Student: The target is a ribosomal protein S10 domain-containing protein from Dothideomycetes: MSSFPLLFTLPPSSRHEIILYESSSKPSLKSLNKLLTSTIASSPNCAEFMAKHKSKDTVESIQEIRVHWSSEGRDRKMWPEYTVVTEENLTAVLEMLRIGVGRDVLEVKVGKAE

The starting nanobody is: EVQLVESGGGLVQPGGSLRLSCAASGFTFSDDANAWYRQAPGKGRELVAGINFIGYPNYADSVKGRFTISRDNAKNTLYLQMNSLRPEDTAVYYCAAYDLGDGLGTARIKYWGQGTLVTVSS

Backbone model:
């Protein structure tokens, strides 16, 4: 197994967190969700965002995870600004994040669970 | 295979108390958000109380101060303590669990229990 630094943000917050992601031959959204959730619950870098959600009148969960692709070295006409992470693309997304460590960022969207 | 099994419903007089339990198998409550919903006759399901994905509780206005949601992670069980019960609390109560899972985009309630009937009458 190998590991790499993975950056994520909690929009609309401008703060970010960095975690060490351990590569797996069979990654899953469920395992990624668990790692993000435990980090968000405990990290000082997520506290400002989470303070707003402690006082909310709604049940929240992670609704969507996006990769925000850095524009560095990429043709914006050919390369999207972001990609929604799915079970089907997760392995490829993680490999691209590993190759491009430090420039592409996960955006973790938290919202009302329905 | 996931199962959510509610228990603890029954007939109680106004002002009484009940504690609902929801035991989960094949799923871990602490992995995501959980909630209790209820459905009165002729009405839609409504949120009663929830625990969000990082563990903070939330309550419908109609039950604040009377109901308490909690979770025992060791027993993988979600609870609803219902105090000062009123006739308008009469409903089938459902345990619900969320899972980002295999989906594209928006997480949804993925698992529902079968429901447990609570009847509050004099």

Tutor: All structures and binding outcomes here are computed predictions, not experimental measurements.

Student: Numbering each chain sequentially, would I to S at position 54 make the nanobody bind any differently?

Tutor: Yes, more weakly, by prediction. Binder I54, in CDR2, rests against target A41 and M50, while the variant has no reliable pose. Serine is probably too small and polar for that hydrophobic patch. The starting design remains the current lead.

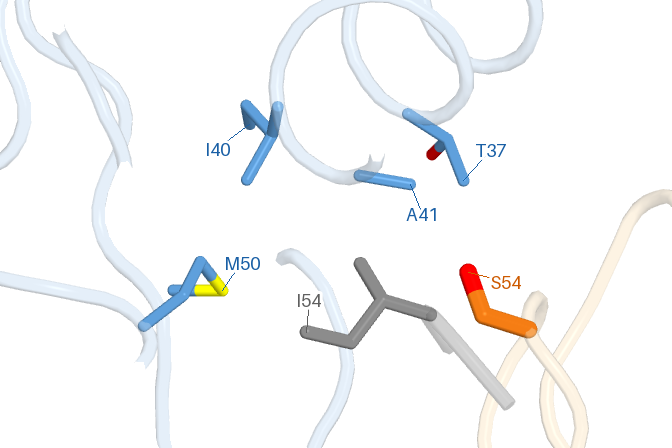
I to S at position 54, overlaid on the earlier pose, with the old side chain gray, the new orange, and target T37, I40, A41 and M50 blue. Only one of the repeated predictions is pictured each time, with dashes for its possible hydrogen bonds; some don't hold up in repeat predictions, and the text doesn't count them.

Student: Is the binder improved by N to Y at position 52 with A to N at position 107?

Tutor: It appears not; predicted binding worsens. Binder N52 lies against target V59 and E60 and hydrogen-bonds to the latter, while binder A107 only grazes the target. The variant cannot be placed with certainty. Tyrosine may disrupt that hydrogen bond, but either substitution could be responsible.

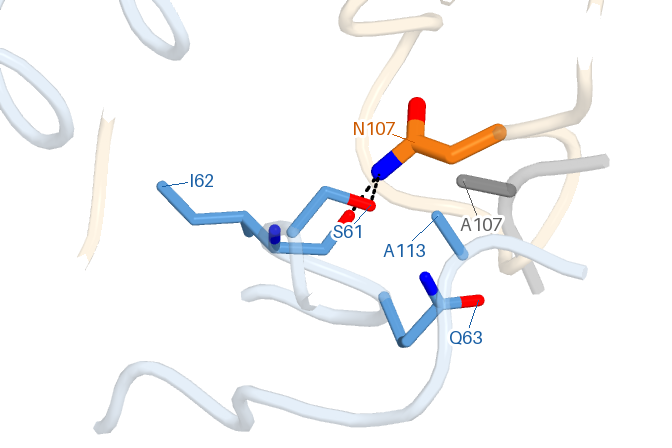
A to N at position 107, with target S61, I62, Q63 and A113.

Student: How does binding shift, if at all, with Y to W at position 98?

Tutor: It shifts sharply upward in the prediction, making this the current lead. In CDR3, Y98 touches target V59, A113 and E114; tryptophan keeps the last two, and binder N58 stops packing against target T58. The broader ring may cover the target's C-terminal end better, though the contacts alone don't explain the gain.

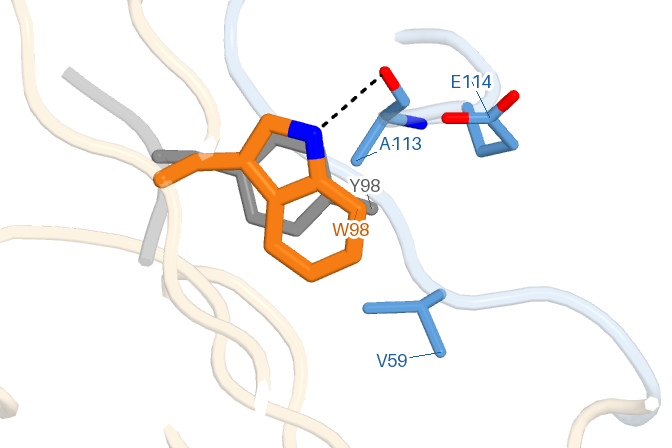
Y to W at position 98, with target V59, A113 and E114.

Student: Would I to N at position 54 change binding relative to the current lead?

Tutor: Yes, it is predicted to be far weaker. Asparagine still meets target A41 and M50 but loses I40. Elsewhere, binder D31 loses its salt bridge to target K34, although binder N52 gains a hydrogen bond to the target's E60 backbone. As with serine, a polar group seems poorly suited to this patch.

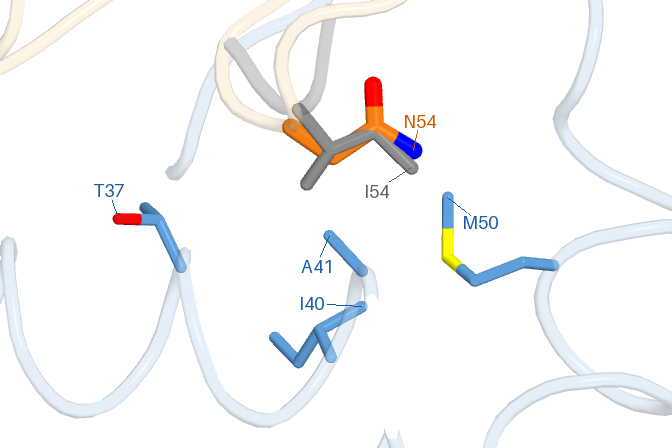
I to N at position 54, with target T37, I40, A41 and M50.

Student: Does F to N at position 53 with R to K at position 108 improve the binder?

Tutor: It appears not; modelled binding worsens greatly. Binder F53 nestles among target T37, I40, E60, S61, I62 and V110, pairing backbones with E60. Binder R108 hydrogen-bonds to target Q63 and the I62 backbone. Losing the ring is a plausible cause, but with two substitutions and no dependable pose, that stays an inference.

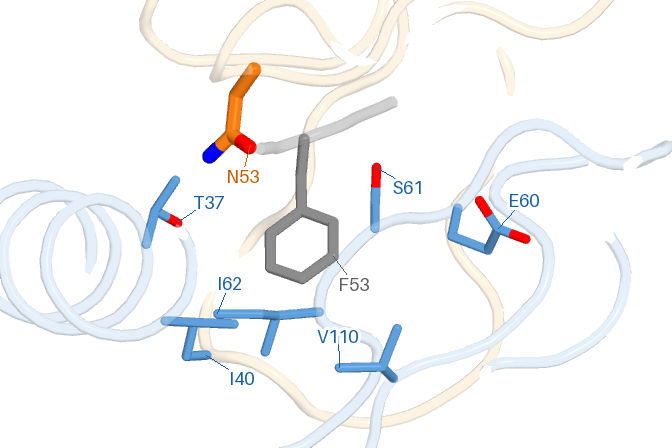
F to N at position 53, overlaid on the earlier pose, with target T37, I40, E60, S61, I62 and V110.

Student: How does binding shift with D to S at position 31 and D to Y at position 32?

Tutor: Downward, by prediction. These CDR1 residues lose, respectively, a salt bridge to target K34 and a hydrogen bond to target S61. The pose moves: binder L104 reaches target N33 and I62, but binder F53 loses target I62 and its backbone pairing with E60. The effects of the two substitutions can't be separated.

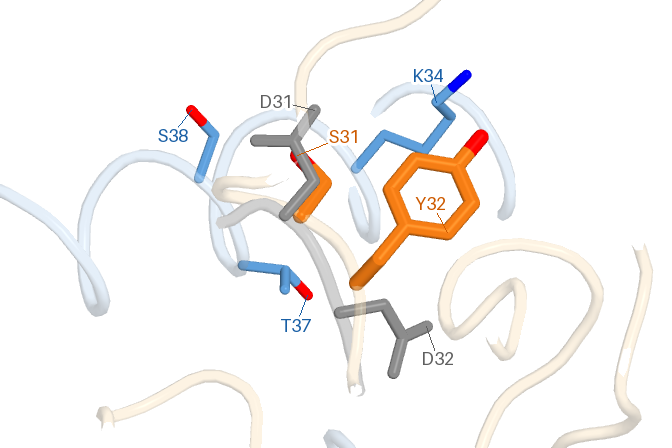
D to S at position 31 and D to Y at position 32, with the old binder overlaid on the new pose beside target K34, T37 and S38.

Student: Would F to W at position 53 make it bind any differently?

Tutor: Yes, far more weakly, as modelled. Tryptophan touches the same target residues and keeps the backbone hydrogen bond, so the contacts don't explain the drop. Perhaps the pocket accommodates the larger ring only with strain.

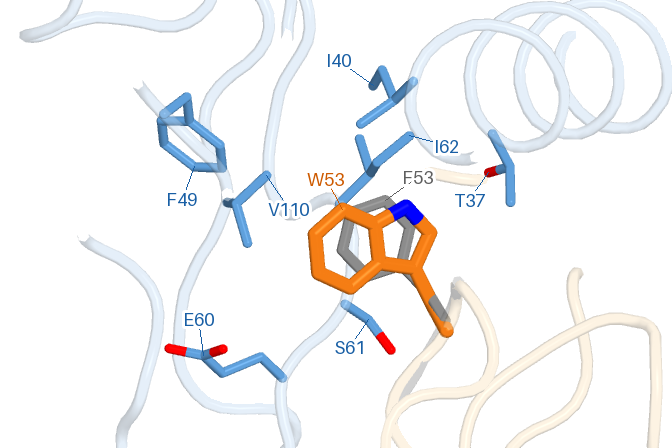
F to W at position 53, with target T37, I40, F49, E60, S61, I62 and V110.

Student: Is D to T at position 32 an improvement?

Tutor: It appears not; predicted binding falls steeply. The hydrogen bond to target S61 disappears, along with binder D31's salt bridge to target K34. New contacts from CDR3 to target I65 and E114 don't compensate. Since tyrosine also loses the bond, aspartate may be what holds CDR1 in place.

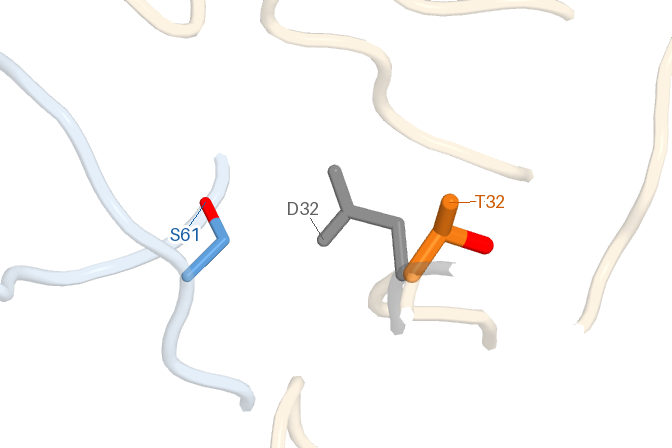
D to T at position 32, with target S61.

Student: Can you tell me how binding shifts with K to R at position 110?

Tutor: Upward, in the prediction, and this becomes the current lead. Lysine hardly reaches target E114, whereas arginine lies against it and hydrogen-bonds to its backbone, probably helped by its longer reach and broad guanidinium group. Binder R108 also gains contacts with target N33 and I62, while binder L100 leaves target N33.

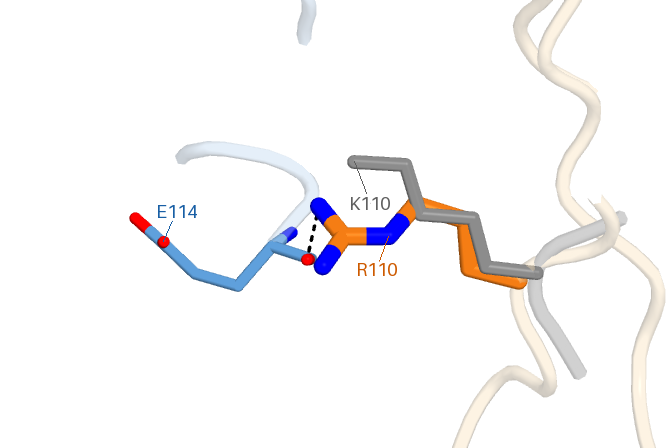
K to R at position 110, with target E114.

Student: Would G to Y at position 50 with I to P at position 54 alter binding?

Tutor: Yes, it is expected to be much weaker, and no trustworthy pose emerges. Binder G50 just brushes target V59, so tyrosine might crowd that spot. Proline could distort CDR2 and forfeit isoleucine's packing against target T37, I40, A41 and M50. Either could account for the loss.

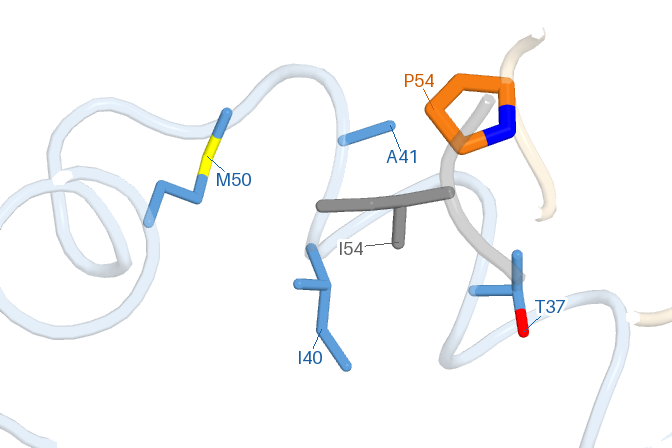
I to P at position 54, overlaid on the earlier pose, with target T37, I40, A41 and M50.

Student: Is the binder improved by D to E at position 31 with Y to I at position 56?

Tutor: It appears not; predicted binding is about the same, so neither is kept. Glutamate loses the salt bridge to target K34, isoleucine loses tyrosine's contact with target K54, and binder L47 picks up target D57. Both lost contacts seem dispensable.

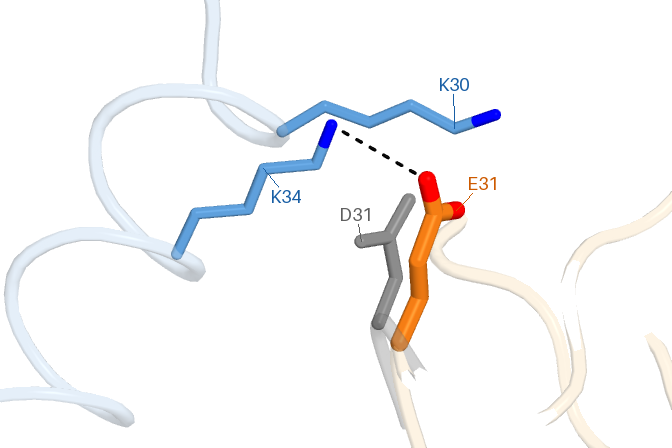
D to E at position 31, with target K30 and K34.

Student: How does binding move, if at all, with D to F at position 31?

Tutor: It is computed to move downward. Phenylalanine trades the salt bridge for packing against target K34 and a backbone hydrogen bond with target N33. Among other rearrangements, binder N58 loses its bond to target K56, and binder T106 leaves target E64. The glutamate variant tolerates losing the bridge, so the bulky ring may be the problem.

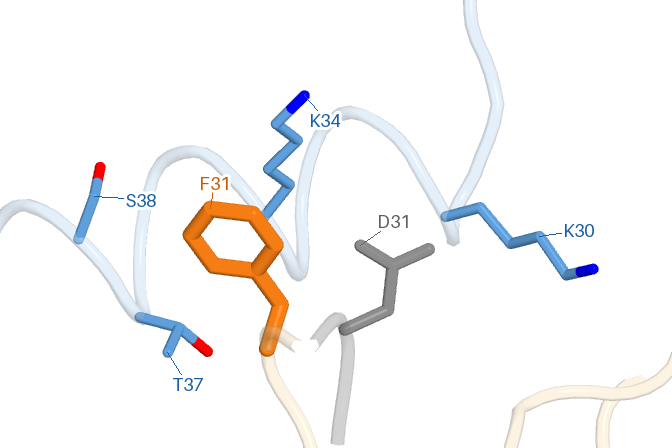
D to F at position 31, with target K30, K34, T37 and S38.

Student: Would L to F at position 100 make it bind differently?

Tutor: No, essentially no differently, by prediction. Both side chains lean on target L29 and K30, and phenylalanine adds N33. Extra bulk seems to offer little along this helix, and leucine stays.

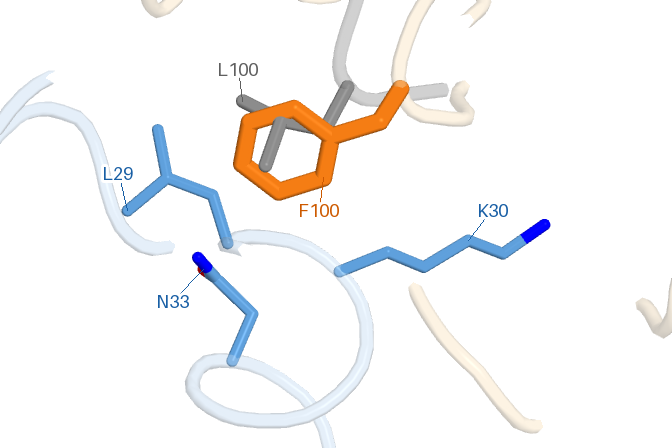
L to F at position 100, with target L29, K30 and N33.

Student: Does N to S at position 58 improve it?

Tutor: It appears not; modelled binding hardly changes. Serine keeps the hydrogen bond to the target's T58 backbone but gives up asparagine's contacts with target K56. A small polar side chain may suffice, though the current lead keeps asparagine.

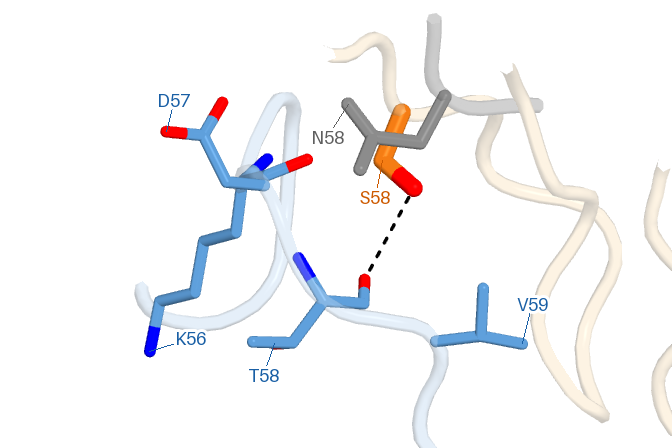
N to S at position 58, with target K56, D57, T58 and V59.

Student: What shift, if any, comes with A to I at position 33?

Tutor: A large downward one is predicted. Binder A33 sits at the fringe of target V59 and E60, and the variant has no well-defined pose. A branched side chain may not fit there, though this is conjecture.

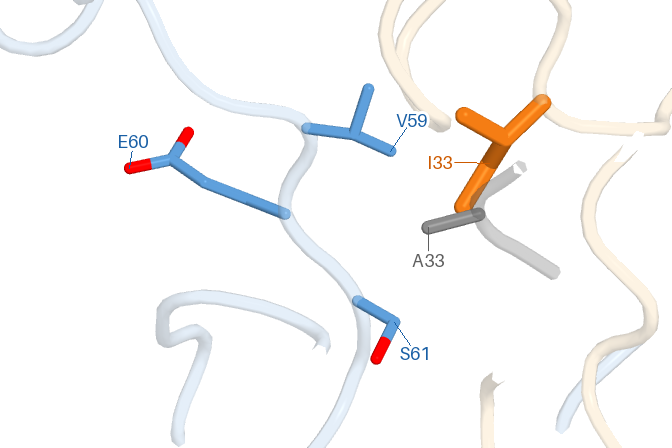
A to I at position 33, with target V59, E60 and S61.

Student: Would Y to S at position 56 with R to P at position 108 change binding?

Tutor: Yes, it is predicted to be far stronger, and both enter the current lead. Serine loses the contact with target K54, and proline gives up arginine's hydrogen bonds to target N33 and I62. Meanwhile, binder A33 gains target V59, binder F53 gains target M50, and binder L47 moves from target V59 to D57. Proline might stiffen CDR3 in a useful shape, but neither substitution can be credited alone.

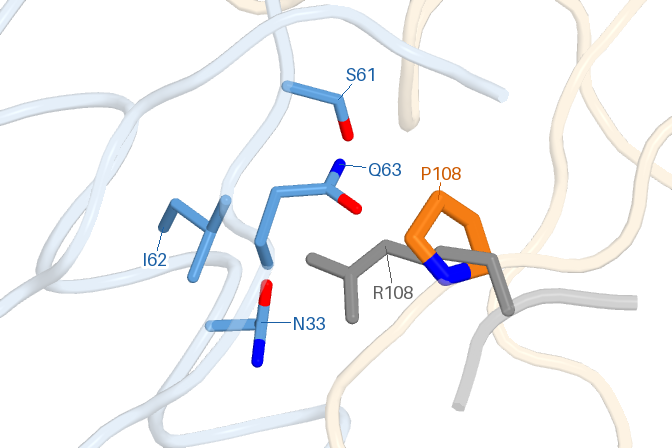
R to P at position 108, with target N33, S61, I62 and Q63.

Student: Is the binder improved by I to Q at position 51?

Tutor: It appears not; predicted binding is far worse, with no reliable pose. Binder I51 scarcely meets target V59, so direct contacts don't explain this. The position usually faces into a nanobody's core, where glutamine could unsettle the base of CDR2.

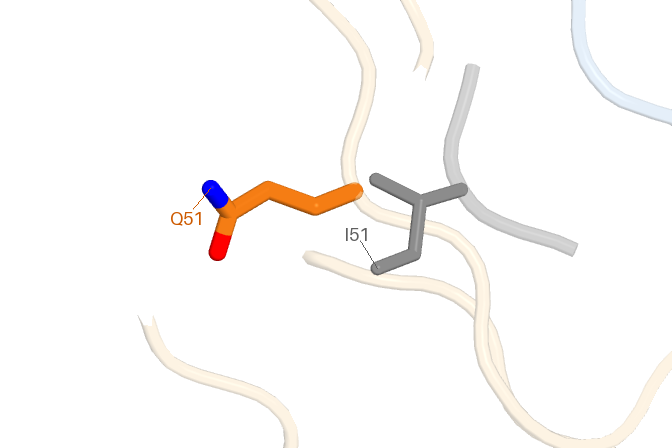
I to Q at position 51, with no target residue close enough to be drawn.

Student: How does binding shift with W to P at position 98?

Tutor: Steeply downward, as computed. Tryptophan covers target V59, A113 and E114, whereas proline makes no lasting contact. Binder D32 also loses target S61, and binder L100 loses target K30 and N33. Removing the ring and restricting the backbone probably disturbs the neighboring residues too.

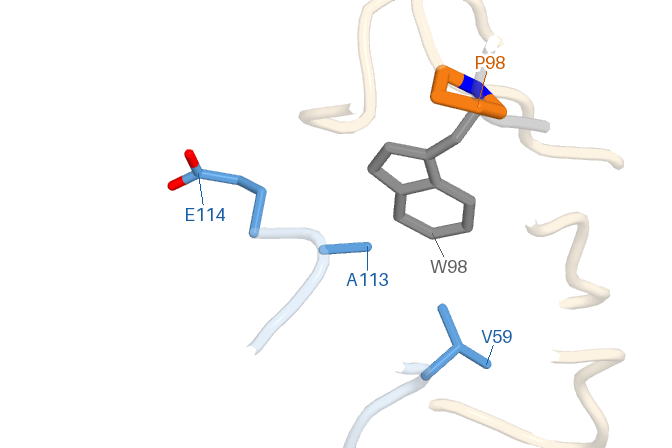
W to P at position 98, with target V59, A113 and E114.

Student: Would A to Y at position 107 make it bind any differently?

Tutor: Yes, more weakly, by prediction. Tyrosine adds target E64 to alanine's contact with Q63, but binder T106 loses its packing against target E64 and its hydrogen bond to the Q63 backbone. Binder L100 also leaves target K30. The ring seems to displace a useful neighbor.

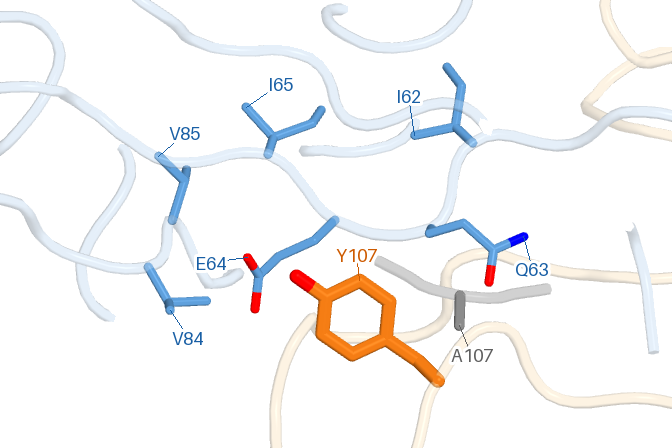
A to Y at position 107, with target I62, Q63, E64, I65, V84 and V85.

Student: Which design ranks best overall?

Tutor: The one combining Y to W at position 98, K to R at position 110, Y to S at position 56 and R to P at position 108. It is predicted to bind far better than the start, with a confidently modelled interface. Its sequence is: EVQLVESGGGLVQPGGSLRLSCAASGFTFSDDANAWYRQAPGKGRELVAGINFIGSPNYADSVKGRFTISRDNAKNTLYLQMNSLRPEDTAVYYCAAWDLGDGLGTAPIRYWGQGTLVTVSS

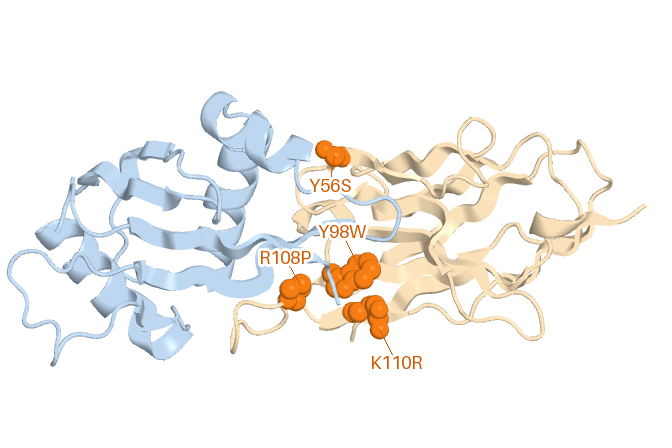
The whole final complex, with the target pale blue, the binder pale orange and side chains that differ from the start as orange spheres.

Student: What does this target want from a binder?

Tutor: The predictions favor a closely fitted hydrophobic center in CDR2: binder F53 between the target's T37 and I40 helix and its E60 to I62 strand, and binder I54 against target I40, A41 and M50. Around it, they favor keeping the hydrogen bonds from binder D32 to target S61 and, less certainly, binder N52 to target E60. In CDR3, they favor a broad aromatic at 98 and arginine at 110, both meeting target E114. Binder S56 and P108 are favored as a pair, and positions 58 and 100 allow some latitude.

On the binder, they argue against polar residues at 51 or 54, a larger ring at 53, proline at 98, and added bulk at 31, 33 or 107.